# Mutating a minibinder against a DUF732 protein

Target, a DUF732 domain-containing protein from Streptacidiphilus pinicola: MVSSASESADSRFLAQLRAVGAIPQSETQRFSPKESSDAQLLAIGHEACAYLQGHKPADVLGLLQKTGWSTHDSTVVILAAAQPDALCPGQTKAVEAWIHAATGS

Starting minibinder, 81 residues: DDADADADKKEKRELRQVFRELREDYRNARREFEEILRAANRPGPGPPNPPPPGFTPEELRAIMTAMSFLWRVLIRAGLLA

Backbone model:
């Protein structure tokens, strides 16, 4: 296993999805190696980041749902990709604003 | 009758449900971590002993990664005190 790949933004994103997917009784459906390869998870994470550059997070959620990801899995992908130390830290504030608008009162 | 207002309400309901599910995931991850600590002969918040038989450093790292991620997300969403 290459050490530089395991410390990259890709590795951090992947580790977060795999870790959440491994929680007992997790609501996630497609984050185990049986359901999705590393390449598939990285591809959807990078796709989410690219789409966030020109679209609202709600539109990115819809894209992932159309691709076959549950609402729960899609939300986790967006949240994980936009972590400050992950795939698209430039999107962290936009994703946080989206969450506050949707969950706050 | 406003289709945009209806879609906005639906999105909020779906996201609130997801965040309730994420809070449950966090509770399950914390429960698993606490079981590891108990199996290591030192229940409570202290540093863990070496993992018991059947647990690997990778499994421990994974549960701590999940807890850290979910805690950050839930705190930012205002769902943890």
């Amino acid at each position: 296993m290459v050490s530089s790949a395991s410390e990259s933004a890709d590795s951090r994103f992947l580790a977060q999805l795999r870790a959440v997917g491994a929680i007992p009784q997790s609501e996630t459906q497609r984050f185990s190696p049986k359901e999705s390869s590393d390449a598939q998870l990285l591809a959807i994470g990078h796709e989410a980041c690219a789409y966030l550059q020109g679209h609202k997070p709600a539109d990115v959620l819809g894209l992932l749902q159309k691709t076959g990801w549950s609402t729960h899995d899609s939300t986790v992908v967006i949240l994980a990709a936009a972590q400050p130390d992950a795939l698209c830290p430039g999107q962290t504030k936009a994703v946080e604003a989206w969450i506050h608008a949707a969950t706050g009162s | 009758d406003d289709a945009d207002a209806d879609a906005d309400k639906k999105e909020k309901r779906e996201l609130r449900q997801v965040f309730r599910e994420l809070r449950e995931d966090y509770r399950n991850a914390r429960r698993e971590f606490e079981e590891i600590l108990r199996a290591a002969n030192r229940p409570g918040p202290g540093p863990p002993n070496p993992p018991p038989p059947g647990f690997t450093p990778e499994e421990l790292r994974a549960i701590m990664t999940a807890m850290s991620f979910l805690w950050r997300v839930l705190i930012r969403a205002g769902l943890l005190a």

The site was mostly helical. Binder helix 1 ran past target I23, H72, T75, W98 and A102, while helix 2 lay against target A19, V20, L79, Q83 and E96. All structures and binding effects were computed rather than measured.

## Design 1: E11Q/V18A/F69T/R76W

Binder E11 hydrogen-bonded to target W98, V18 touched target T71, H72 and T75, and R76 formed a salt bridge with target E96. Binder F69 sat among target Q16, V20, V76, L79, A80 and Q83. With these mutations in place, the binder was predicted to fall far below the starting design. No reliable pose emerged, leaving the cause unresolved.

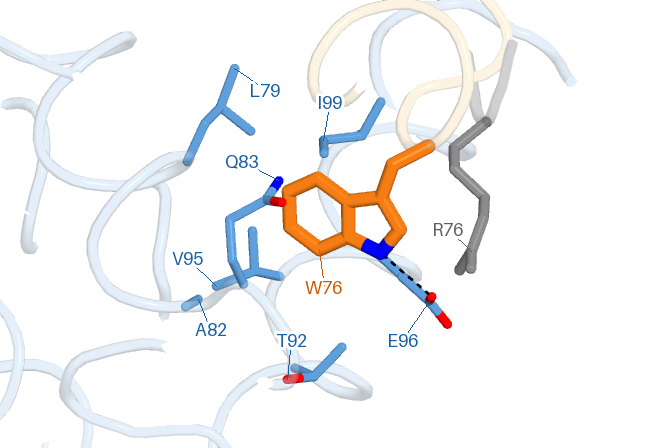
R76W near target L79, E96 and I99, with the old side chain gray, the new one orange and target residues blue. In every panel, a dashed line is a polar contact in that particular model; the text follows the consensus of the predictions, so the two can differ.

## Design 2: E21K/D25Q/L70E/V73A

Binder E21 hydrogen-bonded to target H72 beside the like-charged target E27, and binder D25 grazed both. Binder L70 and V73 touched target V20 and L79, respectively. According to the prediction, the mutations made the binder far worse at holding the target. Its placement was uncertain, though adding charge and removing bulk at nonpolar contacts may have hurt.

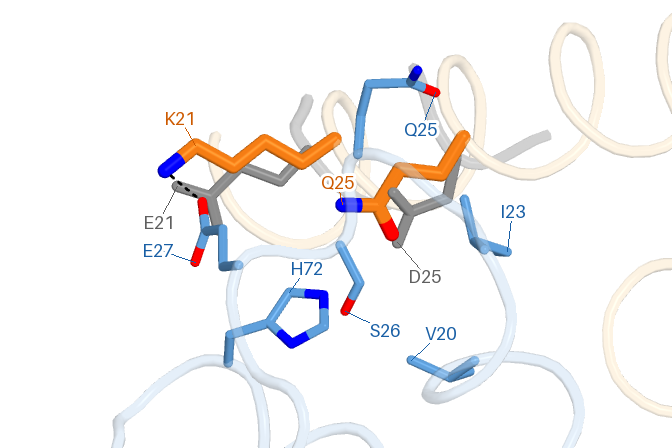
D25Q and E21K near target S26, E27 and H72.

## Design 3: E11I/A66I/F69V/R72A

Binder E11 touched target A58, A66 lay against target A19 and I23, F69 filled its pocket, and R72 hydrogen-bonded to target Q83. Swapped into the running best, these changes severely impaired predicted binding. No dependable pose resulted; valine may have underfilled the pocket, or isoleucine crowded position 66.

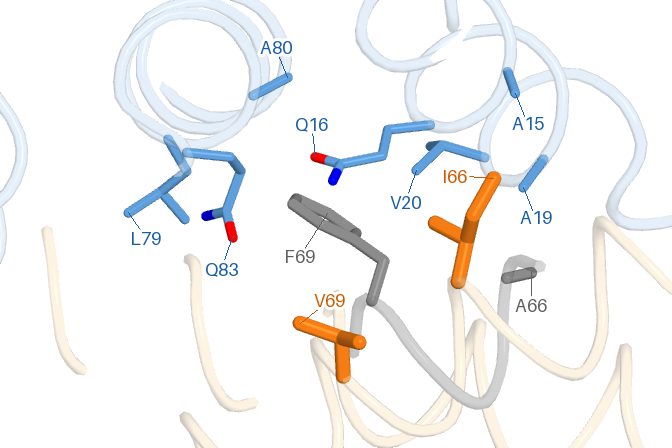
F69V and A66I near target A19, V20 and L79.

## Design 4: E14Q/F19L

Binder E14 grazed target Q65 and T71, while F19 rested on target L79, I99 and T103. The pair pushed predicted binding upward and was carried forward. Binder Q14 settled against target T71, and L19 kept target I99, which binder L15 now reached too. The smaller leucine may have let helix 1 seat better, although neither mutation was tested alone.

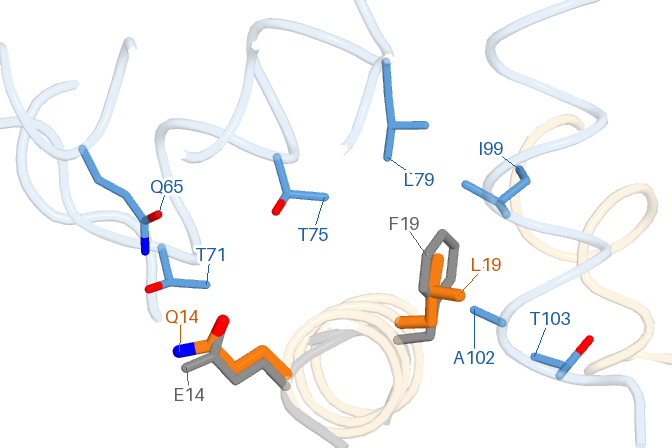
F19L and E14Q near target T71, L79 and I99.

## Design 5: F69L/L70F

Binder F69 occupied its largely nonpolar pocket, sharing target V20 with binder L70. Should the two side chains be exchanged, the prediction ran, recognition would deteriorate sharply. The complex could not be modelled with confidence. Apparently a ring next door could not replace the one at position 69.

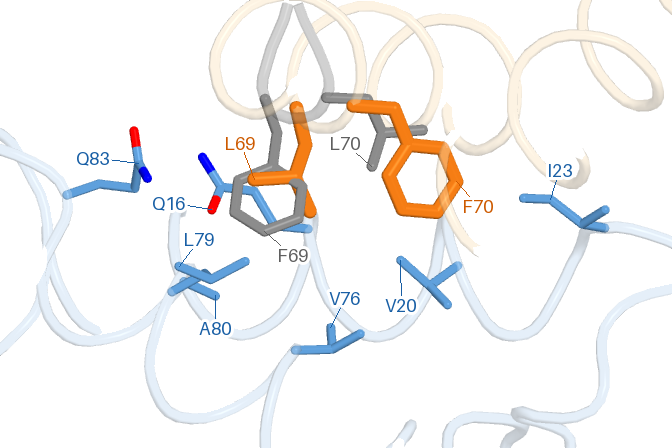
F69L and L70F near target V20, V76 and L79.

## Design 6: L19K/E21A

Binder L19 touched target I99, and E21 hydrogen-bonded to target H72. With L19K/E21A in place, the modelled binder badly underperformed the running best. K19 hydrogen-bonded to the backbone of target I99, but A21 made little contact and binder R16 lost target A102. Charge in a nonpolar patch and the missing glutamate hydrogen bond were both plausible costs.

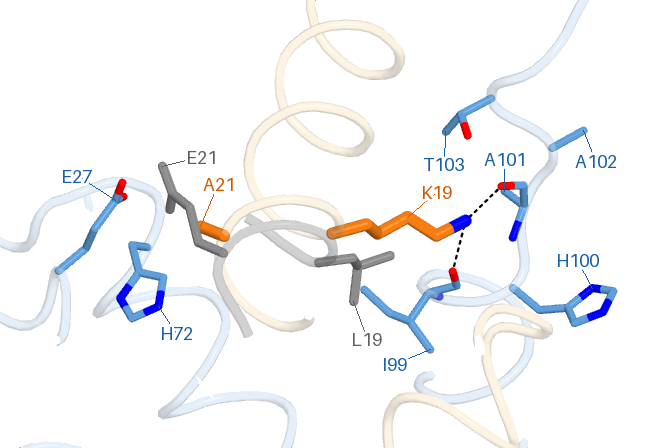
L19K and E21A near target E27, H72 and I99.

## Design 7: R16F/N28T/F69T/R72F

Binder R16, N28 and R72 hydrogen-bonded to target A102, P24 and Q83, respectively, and F69 filled its pocket. The prediction had this design holding the target far less well. All the new side chains found contacts, but T69 reached only target Q16 and Q83. Vacating the pocket's nonpolar interior probably contributed.

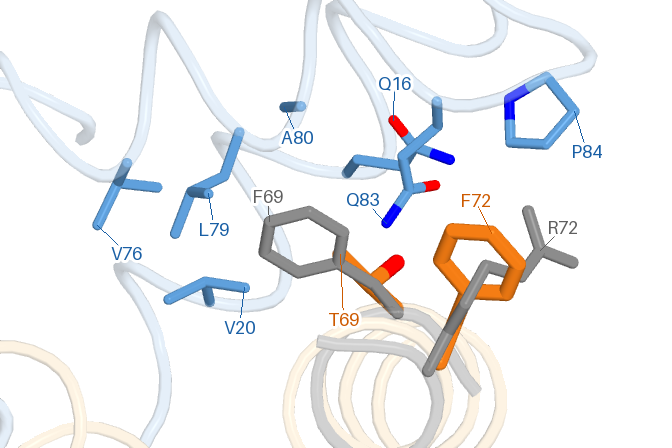
F69T and R72F near target Q16, Q83 and P84.

## Design 8: Q14E/E21P/E32H/R76A

Binder Q14 touched target T71, E21 hydrogen-bonded to target H72, E32 grazed target P24, and R76 paired with target E96. Introduced into the running best, the mutations left predicted binding about the same and were not kept. E14 lost steady contact, P21 lay against target E27 and H72, H32 against target P24, and A76 against target I99. The salt bridge seemed dispensable, unless gains elsewhere masked its loss.

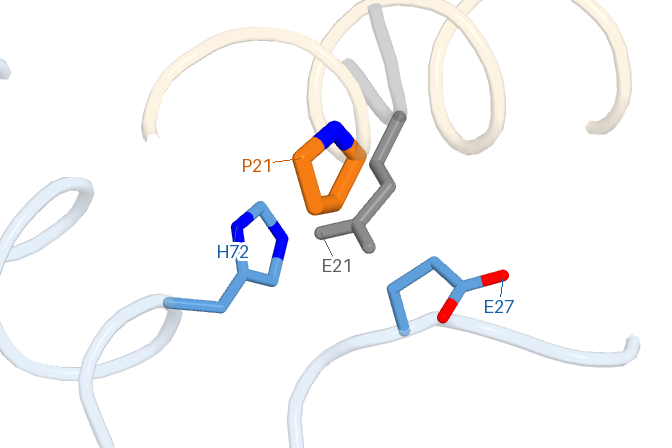
E21P beside target E27 and H72.

## Design 9: L15F/L22S

Binder L15 rested on target W98, I99 and A102, and L22 on target H72 and V76. Basically, the pair moved predicted binding nowhere, and the running best stood. F15 additionally reached target T75, while S22 nearly lost contact. A gain at one position may have offset a loss at the other.

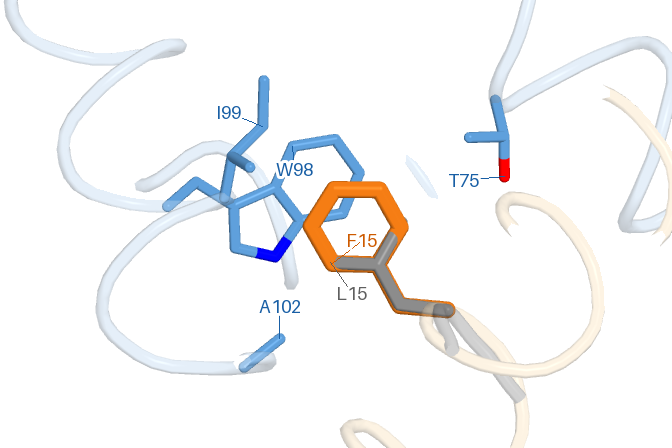
L15F among target T75, W98, I99 and A102.

## Design 10: E21H/A77M

Binder E21 hydrogen-bonded to target H72; A77 touched target I99 and bonded through its backbone to target T103. With these substitutions made, recognition was expected to deteriorate. M77 spread across target E96, I99 and H100, but both hydrogen bonds disappeared, as did those from binder N28 and R72. These losses may have outweighed the added packing.

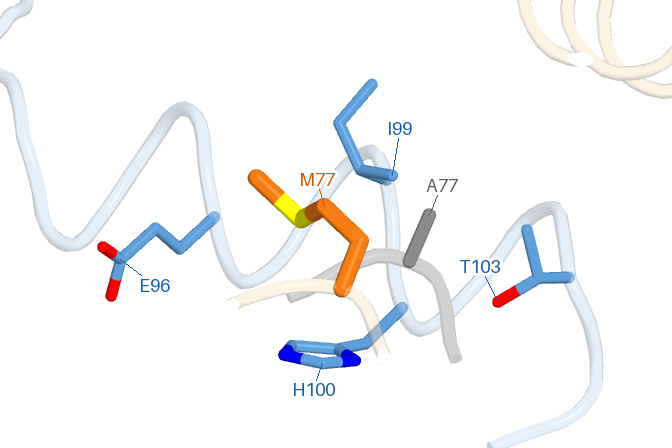
A77M near target E96, I99, H100 and T103.

## Design 11: D6R/E11Q/K12R/R76A

Binder D6 had no stable contact, E11 touched target A58, K12 grazed target A101 and A102, and R76 paired with target E96. With these mutations in place, the binder was predicted to outbind the running best, and replaced it. Q11 hydrogen-bonded to the backbone of target A58 and touched target L61, while binder R12 leaned on target A102. R6 stayed free, and A76 touched target E96 and I99 without a salt bridge. The added helix 1 contacts may explain the gain, but no mutation was isolated.

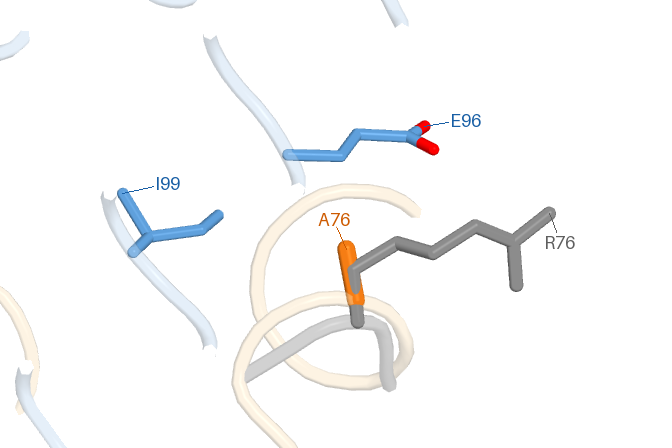
R76A beside target E96 and I99.

## Design 12: R42A/L79M

In the binder's loops, R42 made no lasting contact and L79 touched target T103. According to the prediction, the pair made the binder neither better nor worse, and it was set aside. A42 stayed off the interface and M79 kept the same partner, consistent with a conservative exchange.

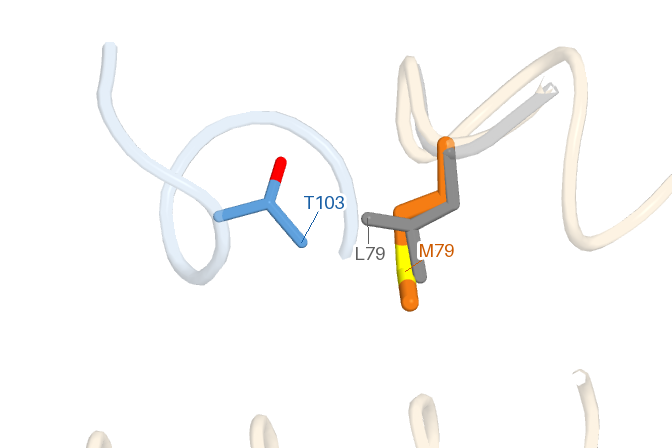
Binder L79M beside target T103.

## Design 13: L15W/R16F/A77L/G78K

Binder L15 and A77 both touched target I99, R16 hydrogen-bonded to the backbone of target A102, and G78 had no regular partner. Swapped into the running best, the set greatly weakened computed binding. No trustworthy pose remained. Several bulky groups may have crowded the end of the target's last helix.

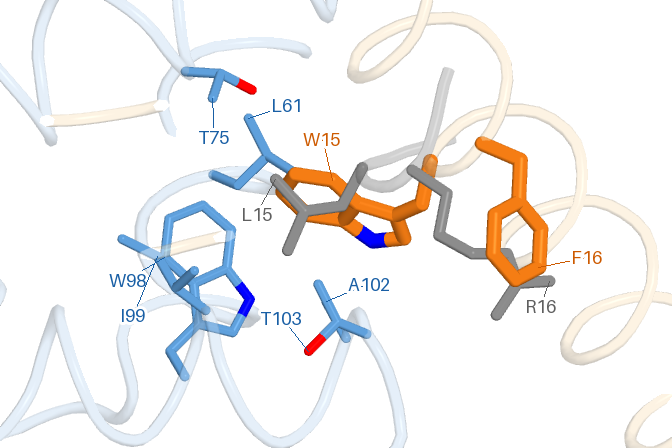
L15W and R16F near target W98, I99 and A102.

## Design 14: Q14S/T65Y/F69Q/L70F

Binder Q14 touched target T71, T65 lay on target A15, Q16 and A19, and binder F69 and L70 shared target V20. The mutations drove predicted binding steeply downward. F70 added target V76, but S14 and Y65 made little or no contact, and Q69 retained only target Q16. Lost pocket packing was again a likely contributor.

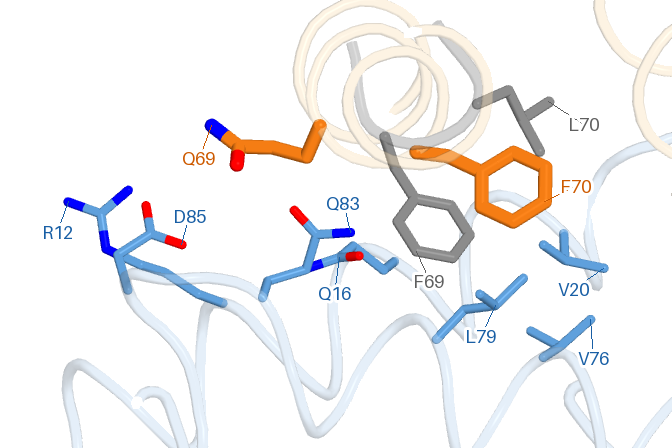
F69Q and L70F near target Q16, V20 and V76.

## Design 15: Q11N/R12K/E21W/F69Y

Binder Q11, R12 and E21 engaged target A58, A102 and H72, respectively, with F69 in its pocket. Were these mutations made, recognition was predicted to deteriorate greatly. N11, K12 and W21 still touched those partners, but Y69 shifted to target Q83 and P84 and hydrogen-bonded to target E96. Its hydroxyl may have drawn the ring out of the nonpolar pocket.

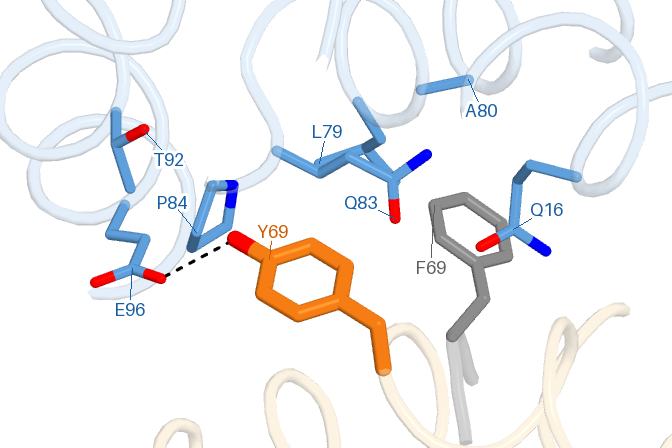
F69Y near target L79, Q83, P84 and E96.

## Design 16: N28A/R30E/E32Q/M67I

Binder N28 now only skimmed target I23 to Q25, E32 touched target P24, and binder R30 and M67 lacked stable contacts. With these changes in place, the modelled binder roughly matched the running best, which stood. A28 and Q32 brushed the target loop while E30 and I67 stayed clear, suggesting peripheral roles.

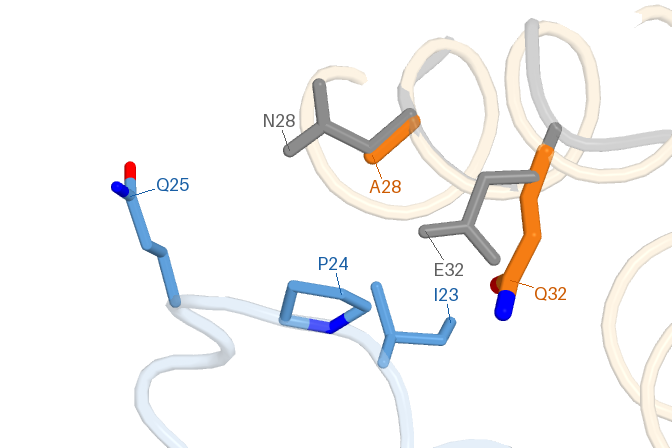
N28A and E32Q near target I23, P24 and Q25.

## Design 17: Q14E/P43L/P48H/L79M

Binder Q14 touched target T71 and binder L79 touched target T103; neither loop proline had a lasting partner. By the prediction, this design held the target about as well as the running best, and it was not adopted. E14 loosened, M79 kept its contact, and L43 and H48 remained free. The contact at position 14 therefore seemed to matter little.

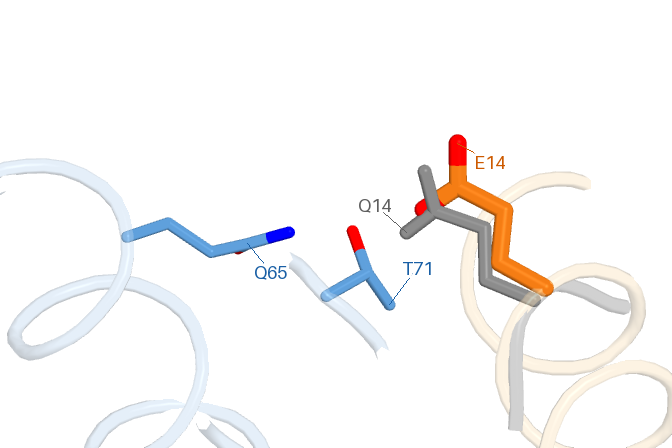
Q14E near target Q65 and T71.

## The best design and what the target wants

Design 11 was predicted to be best overall, carrying D6R/E11Q/K12R/E14Q/F19L/R76A relative to the start, with a confidently modelled interface.

Final sequence: DDADARADKKQRRQLRQVLRELREDYRNARREFEEILRAANRPGPGPPNPPPPGFTPEELRAIMTAMSFLWRVLIAAGLLA

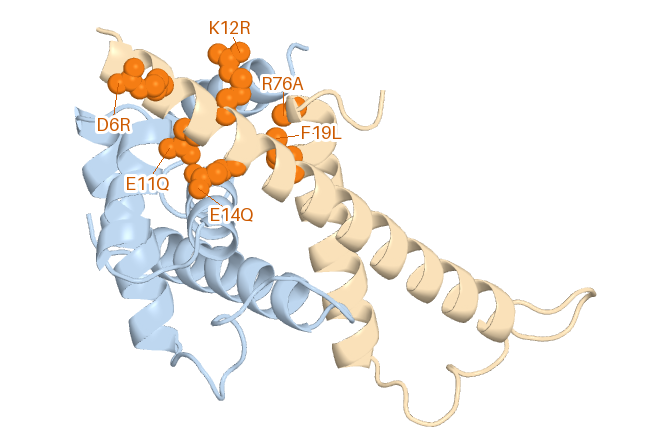
The final complex, with the target pale blue, the binder pale orange and side chains that differ from the start as orange spheres.

The predictions favored phenylalanine at binder position 69, set among target V20, V76, L79 and A80. Every design replacing it fared far worse, although each carried other mutations too. Around it, the best binder had nonpolar L70 and V73 and small A66, A76 and A77, with no need for a salt bridge to target E96.

On helix 1, they favored nonpolar side chains at 15 and 19 against target I99, alongside hydrogen bonds from binder Q11 and R16 to the backbone of target A58 and A102. Binder E21 bonded to target H72, though proline was tolerated there in one combination. Changes at binder positions 30, 32, 42, 43, 48, 67 and 79 appeared to matter little.

The predictions argued against smaller or more polar residues at binder position 69 and, more tentatively, against charge at 19 or 70, an aromatic ring at 16, and added bulk at 77.